The target is the flagellar assembly factor FliW from Myxococcia, or possibly one domain of it. The site combines largely hydrophobic strand residues with short helical stretches and loops that carry several charges.

Target sequence: MGERIRFESRRVGPIEVEASDVLTFEPLPGFPDRTKFVVVEHAEGSEMAWLVSLDDPDLAFVVTTPWTFFPNYDPPIEREHLASLGIEKKNEVEILTIVTLSGKSIFLNLAAPLLINATTRHGVQVISDDPRFTTRAAIPELRSTSQKTETSEERPVPPAP

The binder is a nanobody, numbered sequentially along its chain, with binding loops CDR1, CDR2 and CDR3.

Starting sequence: QVQLVESGGGLVQAGGSLRLSCAASGADSRLFSVTWFRQAPGKEREFVAAVIVEDGDTTYLPSVKGRFTISRDNAKNTVYLQMSSLKPEDTAVYYCGGIWIGRADPEAISFYWGQGTQVTVSS

The two are predicted to dock like this:
């Protein structure tokens, strides 16, 4: 029942989690052989969390629920993505997006959300070519008239997940 | 622990002015940016203005540009939103949100909201 896993992450320090909290992802683009992850709270009260690799002590991503910053976000999820996770209804999936800092801006990857079946603990990263979504949706500067939360004309090369 | 406290809201007649304050405190991280949002009843939360703390770069919602000014006082760790020429459509709860980054790991990004302060602009 309560088996504990201890891991030394160089990104977040030592962690200890329940074995039942471990997520198994389909391999992320650019990260073969790294399939085991856990979500760790960044700090009490923060809207951000860490997605920490249990296979690579140097690998972790900052993640958040995208609606915190983009309330109208309609993620590029297809029925086949839901089926691959064993999900029948959209409201059964948990969605996280990767957050990155580049220069003076913070970006969310809205084109490649992480989808998680919270029951089976399986996950997948969706990669979308839909021009309505950008891999670099900027937090504060998004409020310029040329960079909307719903659609972006820019399609930069995605940062490594 | 991080804390954001808004103040300065209230009732004001159209054409009037208010100054909102967002006081930030925290021990372990560097405040990267402060953003003001607002949410009117029955509407979605909307971006208003942001400032990058270190260099003072600012961004504004087009409908408030020229009427609102965001500024900061690094000595007090406080960000202000000076609102002028207020209109009834500016009526909302105003929230400040802050992005912090880690001192040792600049990719260690966190975000927090304040409690909000009510602004009401009467006709």
């Amino acid at each position: 029942m309560g088996e504990r896993i201890r891991f030394e992450s160089r990104r977040v320090g030592p962690i200890e989690v329940e074995a039942s909290d471990v997520l198994t992802f389909e391999p992320l683009p650019g990260f073969p052989d790294r399939t085991k992850f856990v979500v760790v709270e960044h700090a009490e009260g923060s809207e951000m969390a860490w997605l920490v690799s249990l296979d690579d002590p140097d690998l972790a991503f900052v993640v958040t629920t995208p609606w915190t910053f983009f309330p109208n976000y309609d993620p590029p999820i297809e029925r086949e993505h839901l089926a691959s996770l064993g999900i029948e209804k959209k409201n059964e999936v948990e969605i996280l997006t990767i957050v990155t800092l580049s220069g003076k801006s913070i970006f969310l990857n809205l084109a490649a959300p992480l989808l998680i079946n919270a029951t089976t603990r399986h996950g997948v990263q969706v990669i979308s070519d839909d021009p309505r979504f950008t891999t670099r949706a900027a937090i504060p500067e998004l409020r310029s008239t040329s960079q909307k939360t719903e659609t972006s004309e820019e399609r930069p090369v995605p940062p490594a997940p | 622990q991080v804390q954001l406290v808004e103040s300065g809201g209230g009732l004001v007649q159209a054409g009037g002015s208010l100054r909102l304050s967002c006081a930030a405190s925290g021990a372990d991280s560097r405040l990267f940016s402060v953003t003001w949002f607002r949410q009117a009843p029955g509407k979605e939360r909307e971006f208003v203005a942001a400032v990058i703390v270190e260099d003072g770069d600012t961004t504004y919602l087009p409908s408030v540009k020229g009427r609102f000014t965001i500024s900061r006082d690094n000595a007090k760790n406080t960000v202000y939103l000076q609102m002028s020429s207020l209109k009834p459509e500016d009526t909302a709860v105003y929230y400040c949100g802050g992005i912090w980054i880690g001192r040792a790991d600049p990719e260690a990004i966190s975000f927090y909201w304040g409690q909000g302060t009510q602004v009401t602009v009467s006709s």

Every structure and every change in binding described here is a computed prediction, unconfirmed by measurement. Each trial starts from the best design so far, and all changes are to the binder.

## Trial 1: position 105

What happens when Asp105 in CDR3 becomes Gly? Predicted affinity falls. Aspartate forms a salt bridge with target Arg11, whereas glycine, lacking a side chain, makes no lasting contact. The lost charge pair is a likely cause, although nearby binder Ala108 also leaves target Trp50. Asp105 stays.

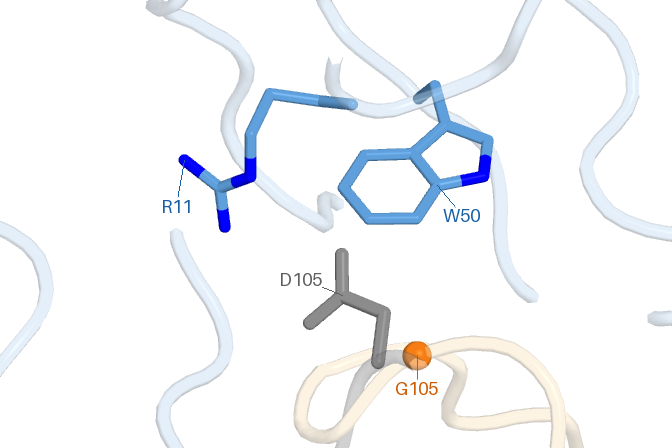
Asp105 to Gly with target Arg11 and Trp50, showing the old side chain in gray, the new in orange and target residues in blue. Only one of the repeated predictions is pictured each time, with dashes for its possible hydrogen bonds; the description keeps to bonds found in a majority of the models.

## Trial 2: position 57

How does Asp57 to Glu in CDR2 fare? The modelled interface improves, and the change is kept. Neither residue holds a steady contact with the target here, so nothing direct explains the gain. The longer acidic side chain may act through its surroundings: binder Ser33 and Ile52 now touch target Pro140, while binder Phe47 shifts from Pro140 to Glu141.

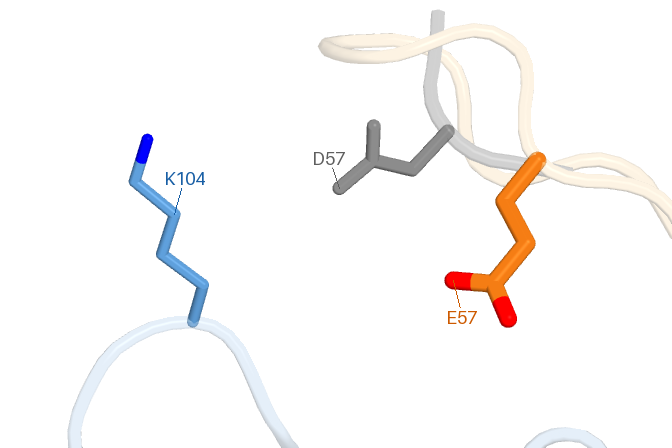
Asp57 to Glu, with target Lys104.

## Trial 3: position 33

What does Ser33 to Val do in CDR1? Predicted affinity drops sharply. Both residues rest against target Pro140, while the salt bridge to target Lys104 passes from binder Glu54 to Asp55. A hydrophobic side chain might seem a natural partner for proline, but branched valine may crowd this spot. Serine remains.

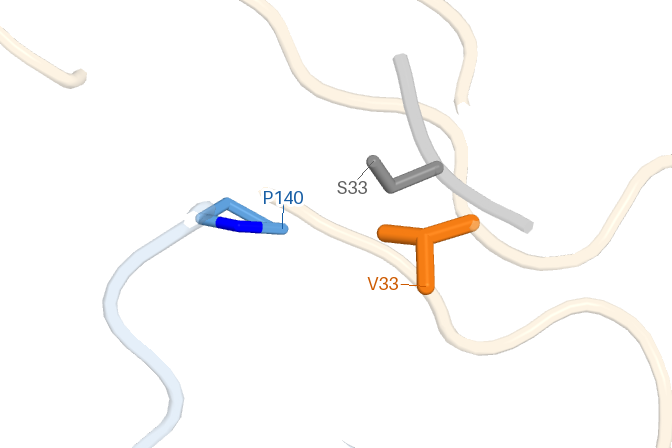
Ser33 to Val, with target Pro140.

## Trial 4: positions 32 and 99

What follows from Phe32 to Asn in CDR1 together with Ile99 to Gln in CDR3? The pair is expected to hurt badly and is discarded. Phe32 lies against target Lys104 and Ile106, and Ile99 against target Ile139. With polar amides in their place, the binder cannot be reliably positioned. Lost hydrophobic contact is a plausible cause, but the two effects cannot be separated.

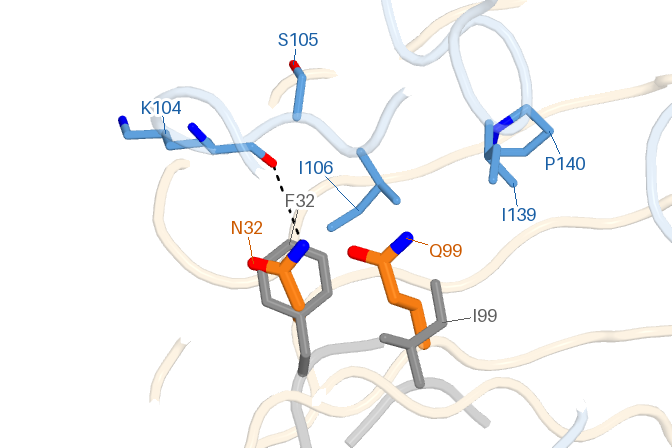
Phe32 to Asn and Ile99 to Gln, with target Lys104, Ile106 and Ile139.

## Trial 5: position 32

And Phe32 to Tyr on its own? Predicted affinity rises, so Tyr32 is carried forward. The aromatic ring still meets target Ile106, and the nonpolar contact with target Lys104 gives way to a hydrogen bond to that residue's backbone. Tyrosine probably suits this spot because it adds a polar group without giving up the ring.

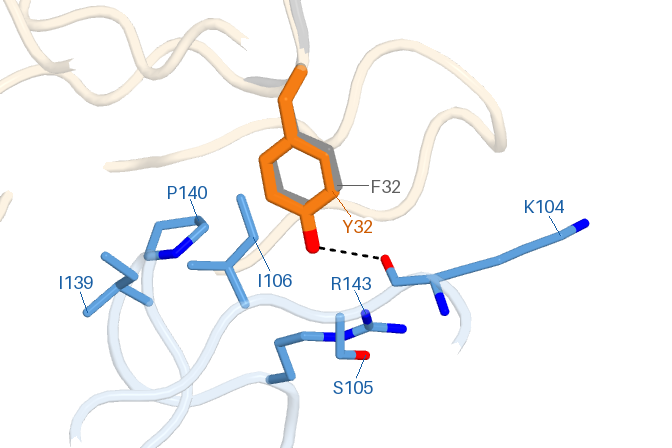
Phe32 to Tyr, with target Lys104 and Ile106.

## Trial 6: positions 105 and 112

How do Asp105 to Lys and Tyr112 to Asp, both in CDR3, fare together? The modelled interface deteriorates, and neither is kept. Position 105 trades its salt bridge with target Arg11 for a hydrogen bond to that residue's backbone, bringing like charges close. Asp112 keeps tyrosine's contact with target Ser46 but loses Gly45. The broken salt bridge echoes trial 1, though either change could be responsible.

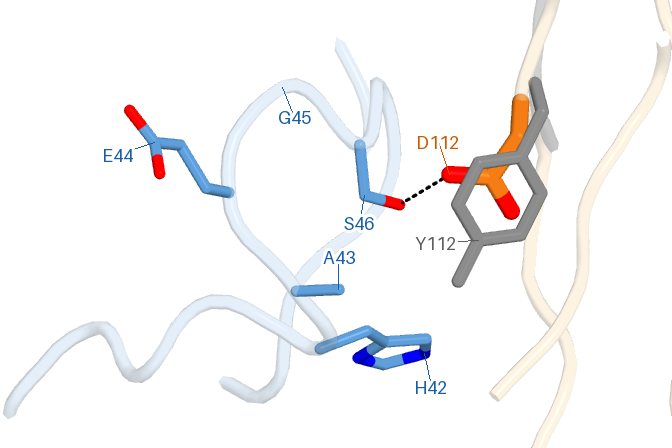
Tyr112 to Asp, with target Gly45 and Ser46.

## Trial 7: position 109

What is the effect of Ile109 to Tyr in CDR3? Predicted affinity decreases steeply. Isoleucine nestles among target Met48, Val99, Thr100, Leu101 and Ile106. Tyrosine reaches target Val62 and gains hydrogen bonds involving His42 and Leu101, but loses Met48 and Ile106. This largely hydrophobic pocket seems to value shape above added hydrogen bonds, and Ile109 stays.

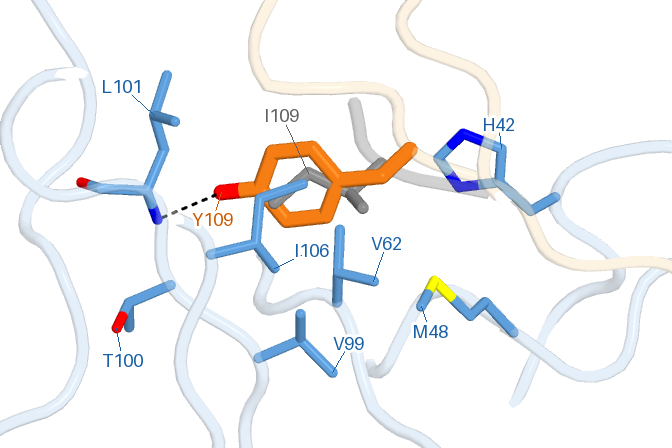
Ile109 to Tyr, with target Met48, Val62, Leu101 and Ile106.

## Trial 8: position 33

Where does Ser33 to Leu lead? To a large fall in predicted affinity, so serine stays. Leucine touches target Pro140 as serine does, but binder Ile52 loses Pro140 and binder Ile101 loses target Ile106, while other contacts form. Together with valine, this suggests that a bulkier hydrophobic residue here unsettles its neighbours.

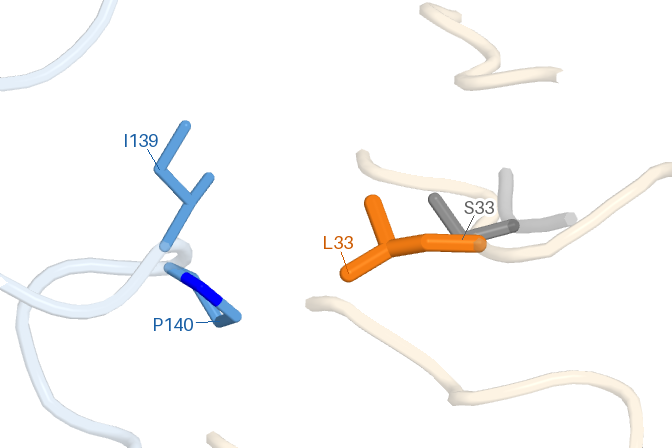
Ser33 to Leu, with target Ile139 and Pro140.

## Trial 9: position 32

What comes of Tyr32 to His? Predicted affinity is essentially unchanged, and tyrosine remains. Histidine reproduces both the hydrogen bond to the backbone of target Lys104 and the contact with target Ile106. Either aromatic ring with a hydrogen-bonding group appears to serve.

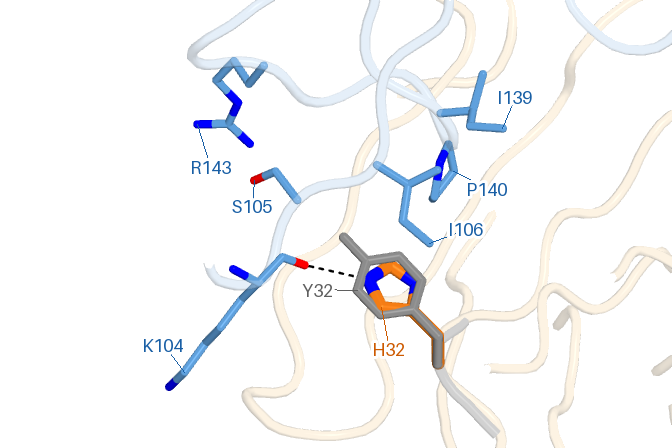
Tyr32 to His, with target Lys104 and Ile106.

## Trial 10: positions 53 and 112

What about Val53 to Met in CDR2 with Tyr112 to His in CDR3? Predicted affinity increases, and both are carried forward. Position 53 has no persistent target contact before or after. The smaller His112 keeps target Ser46 and loses Gly45, while binder Ile109 and Trp113 gain hydrogen bonds to target His42 and Glu47, respectively. CDR3 may sit better, but neither change can be credited alone.

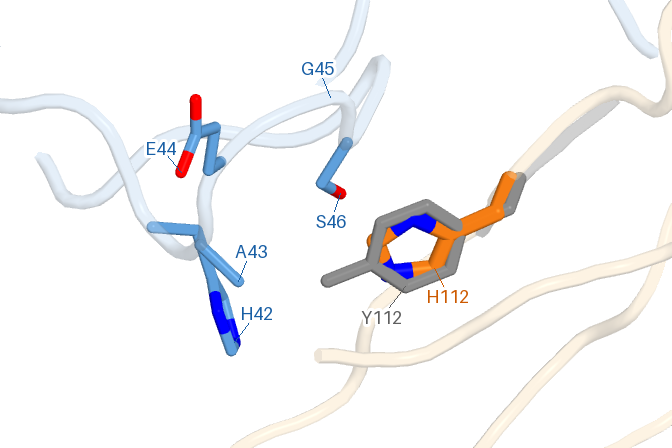
Tyr112 to His, with target Gly45 and Ser46.

## Trial 11: position 109

How does the design respond to Ile109 to Gly? The modelled interface deteriorates severely, and the change is dropped. No dependable binding arrangement emerges. Glycine could in principle keep the backbone hydrogen bond to target His42, but has nothing to set against target Val99, Thr100, Leu101 and Ile106. An empty pocket and a looser loop probably account for the loss.

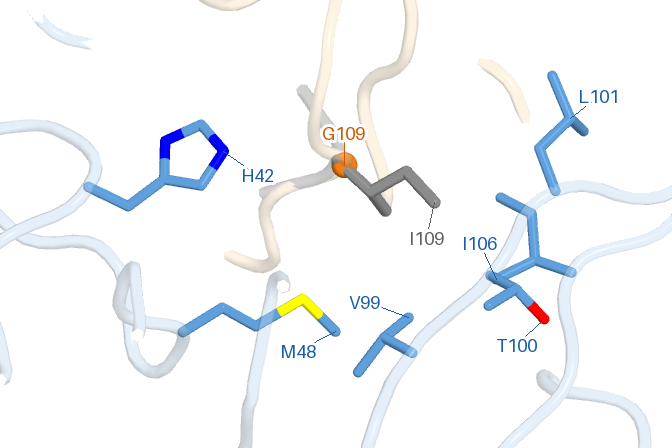
Ile109 to Gly, laid onto the earlier design's pose, with target His42, Val99, Leu101 and Ile106.

## Trial 12: position 110

What does Ser110 to Arg in CDR3 bring? It is expected to hurt greatly, so serine stays. Arginine keeps serine's contact with target His42 and adds Ala43, but finds no salt bridge. The contacts do not explain so large a loss; a long, charged side chain may simply be hard to accommodate here.

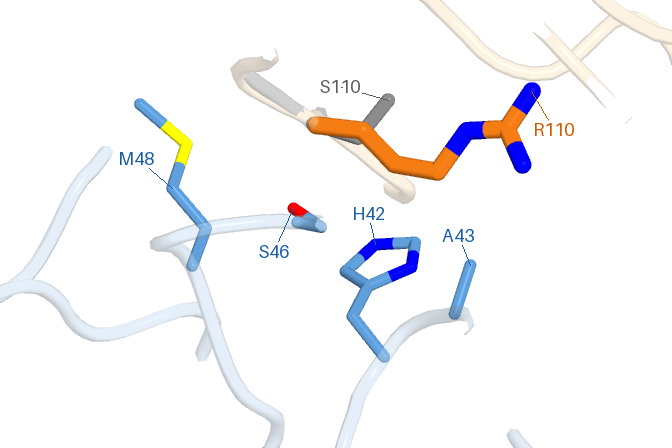
Ser110 to Arg, with target His42 and Ala43.

## Trial 13: positions 54 and 109

What results from Glu54 to Leu in CDR2 with Ile109 to Pro? Predicted affinity falls, and neither is kept. Glu54 only grazes target Lys104, and leucine makes no steady contact. Proline meets target Met48, Val62 and Ile106, but gives up Val99, Thr100, Leu101 and the backbone hydrogen bond to His42. Binder Asp105 and Glu107 also lose their salt bridges to target Arg11. Proline may reshape CDR3, though its effect is not isolated.

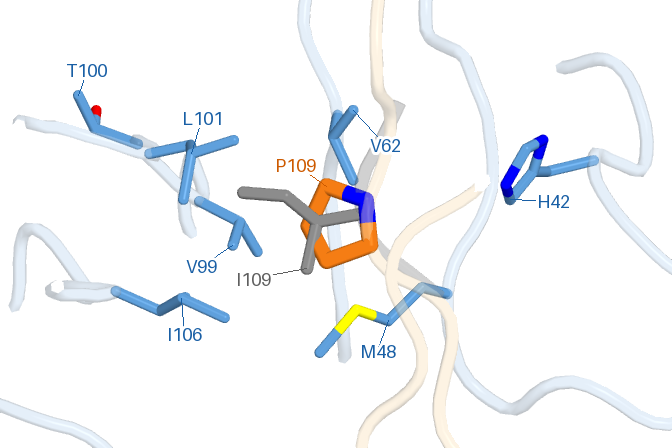
Ile109 to Pro, with target His42, Met48, Val62 and Ile106.

## Trial 14: position 52

How does Ile52 to Arg in CDR2 turn out? Predicted affinity decreases, and isoleucine remains. It spans target Pro140 and Leu142, whereas arginine keeps only Leu142. Binder Thr59 gains contact with target Glu141, but this nonpolar patch seems better served by a compact hydrophobic residue than by a charged one.

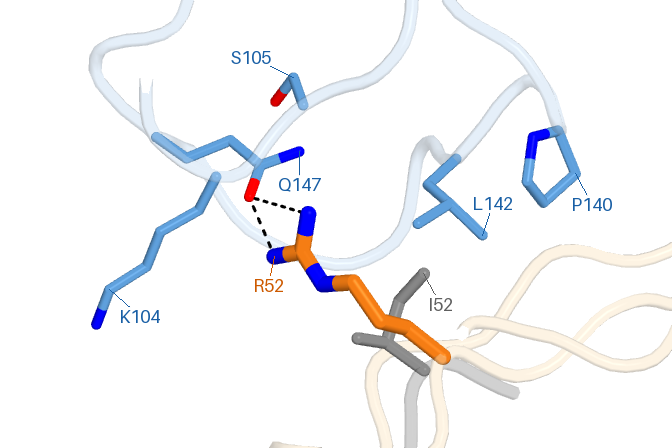
Ile52 to Arg, with target Pro140 and Leu142.

## Trial 15: position 99

What happens with Ile99 to Pro? Predicted affinity falls heavily, so Ile99 stays. Isoleucine leans on target Ile139, while the proline variant yields no trustworthy placement. Proline may both remove that contact and distort the base of CDR3. A need for isoleucine's hydrophobic reach would also fit trial 4.

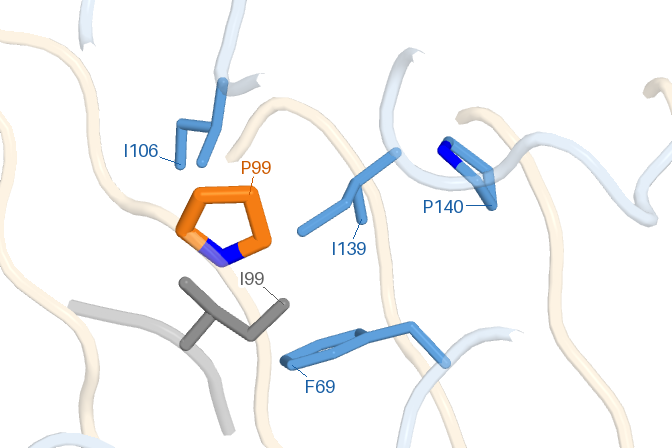
Ile99 to Pro, with target Ile106 and Ile139.

## Trial 16: positions 50 and 109

What do Ala50 to Tyr in CDR2 and Ile109 to Asn do together? The modelled interface deteriorates drastically, and both are dropped. Ala50 touches target Pro140 and Ile109 fills its pocket, but the variant's position on the target is uncertain. Tyrosine may crowd the proline, and polar asparagine may suit the pocket poorly; either could suffice.

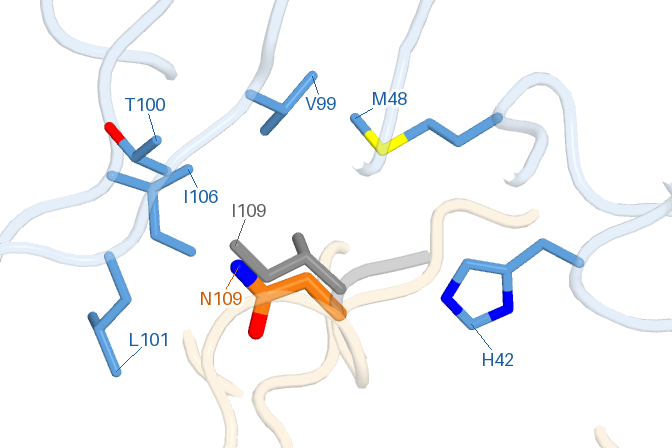
Ile109 to Asn, laid onto the earlier design's pose, with target Val99, Leu101 and Ile106.

## The resulting design

The best design overall comes from trial 10 and carries Phe32 to Tyr, Val53 to Met, Asp57 to Glu and Tyr112 to His. Its interface is modelled with confidence, and its predicted affinity is far above that of the start.

Final sequence: QVQLVESGGGLVQAGGSLRLSCAASGADSRLYSVTWFRQAPGKEREFVAAVIMEDGETTYLPSVKGRFTISRDNAKNTVYLQMSSLKPEDTAVYYCGGIWIGRADPEAISFHWGQGTQVTVSS

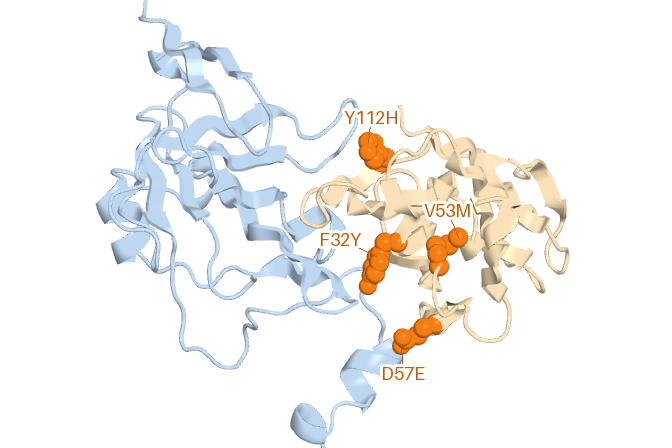
The whole final complex, with the target pale blue, the binder pale orange and side chains that differ from the start as orange spheres.

## What this target wants

The predictions favor a hydrophobic core, with binder Ile109 in the pocket around target Val99, Leu101 and Ile106, Ile99 against target Ile139, and Ile52 across target Pro140 and Leu142. Binder Phe111 and Trp113, never varied, add contacts around target Glu47 and Thr68.

Around that core, they favor a hydrogen-bonding aromatic ring at binder position 32 and acidic residues facing target Arg11, as at 105 and 107. Glutamate is preferred to aspartate at 57, where it touches target Leu142 in the final model. Met53 and His112 are supported only as a pair.

They argue against enlarging the serines at 33 and 110, removing the negative charge at 105, putting arginine at 52 or proline at 99, and replacing Ile109 with a bulky ring or with glycine.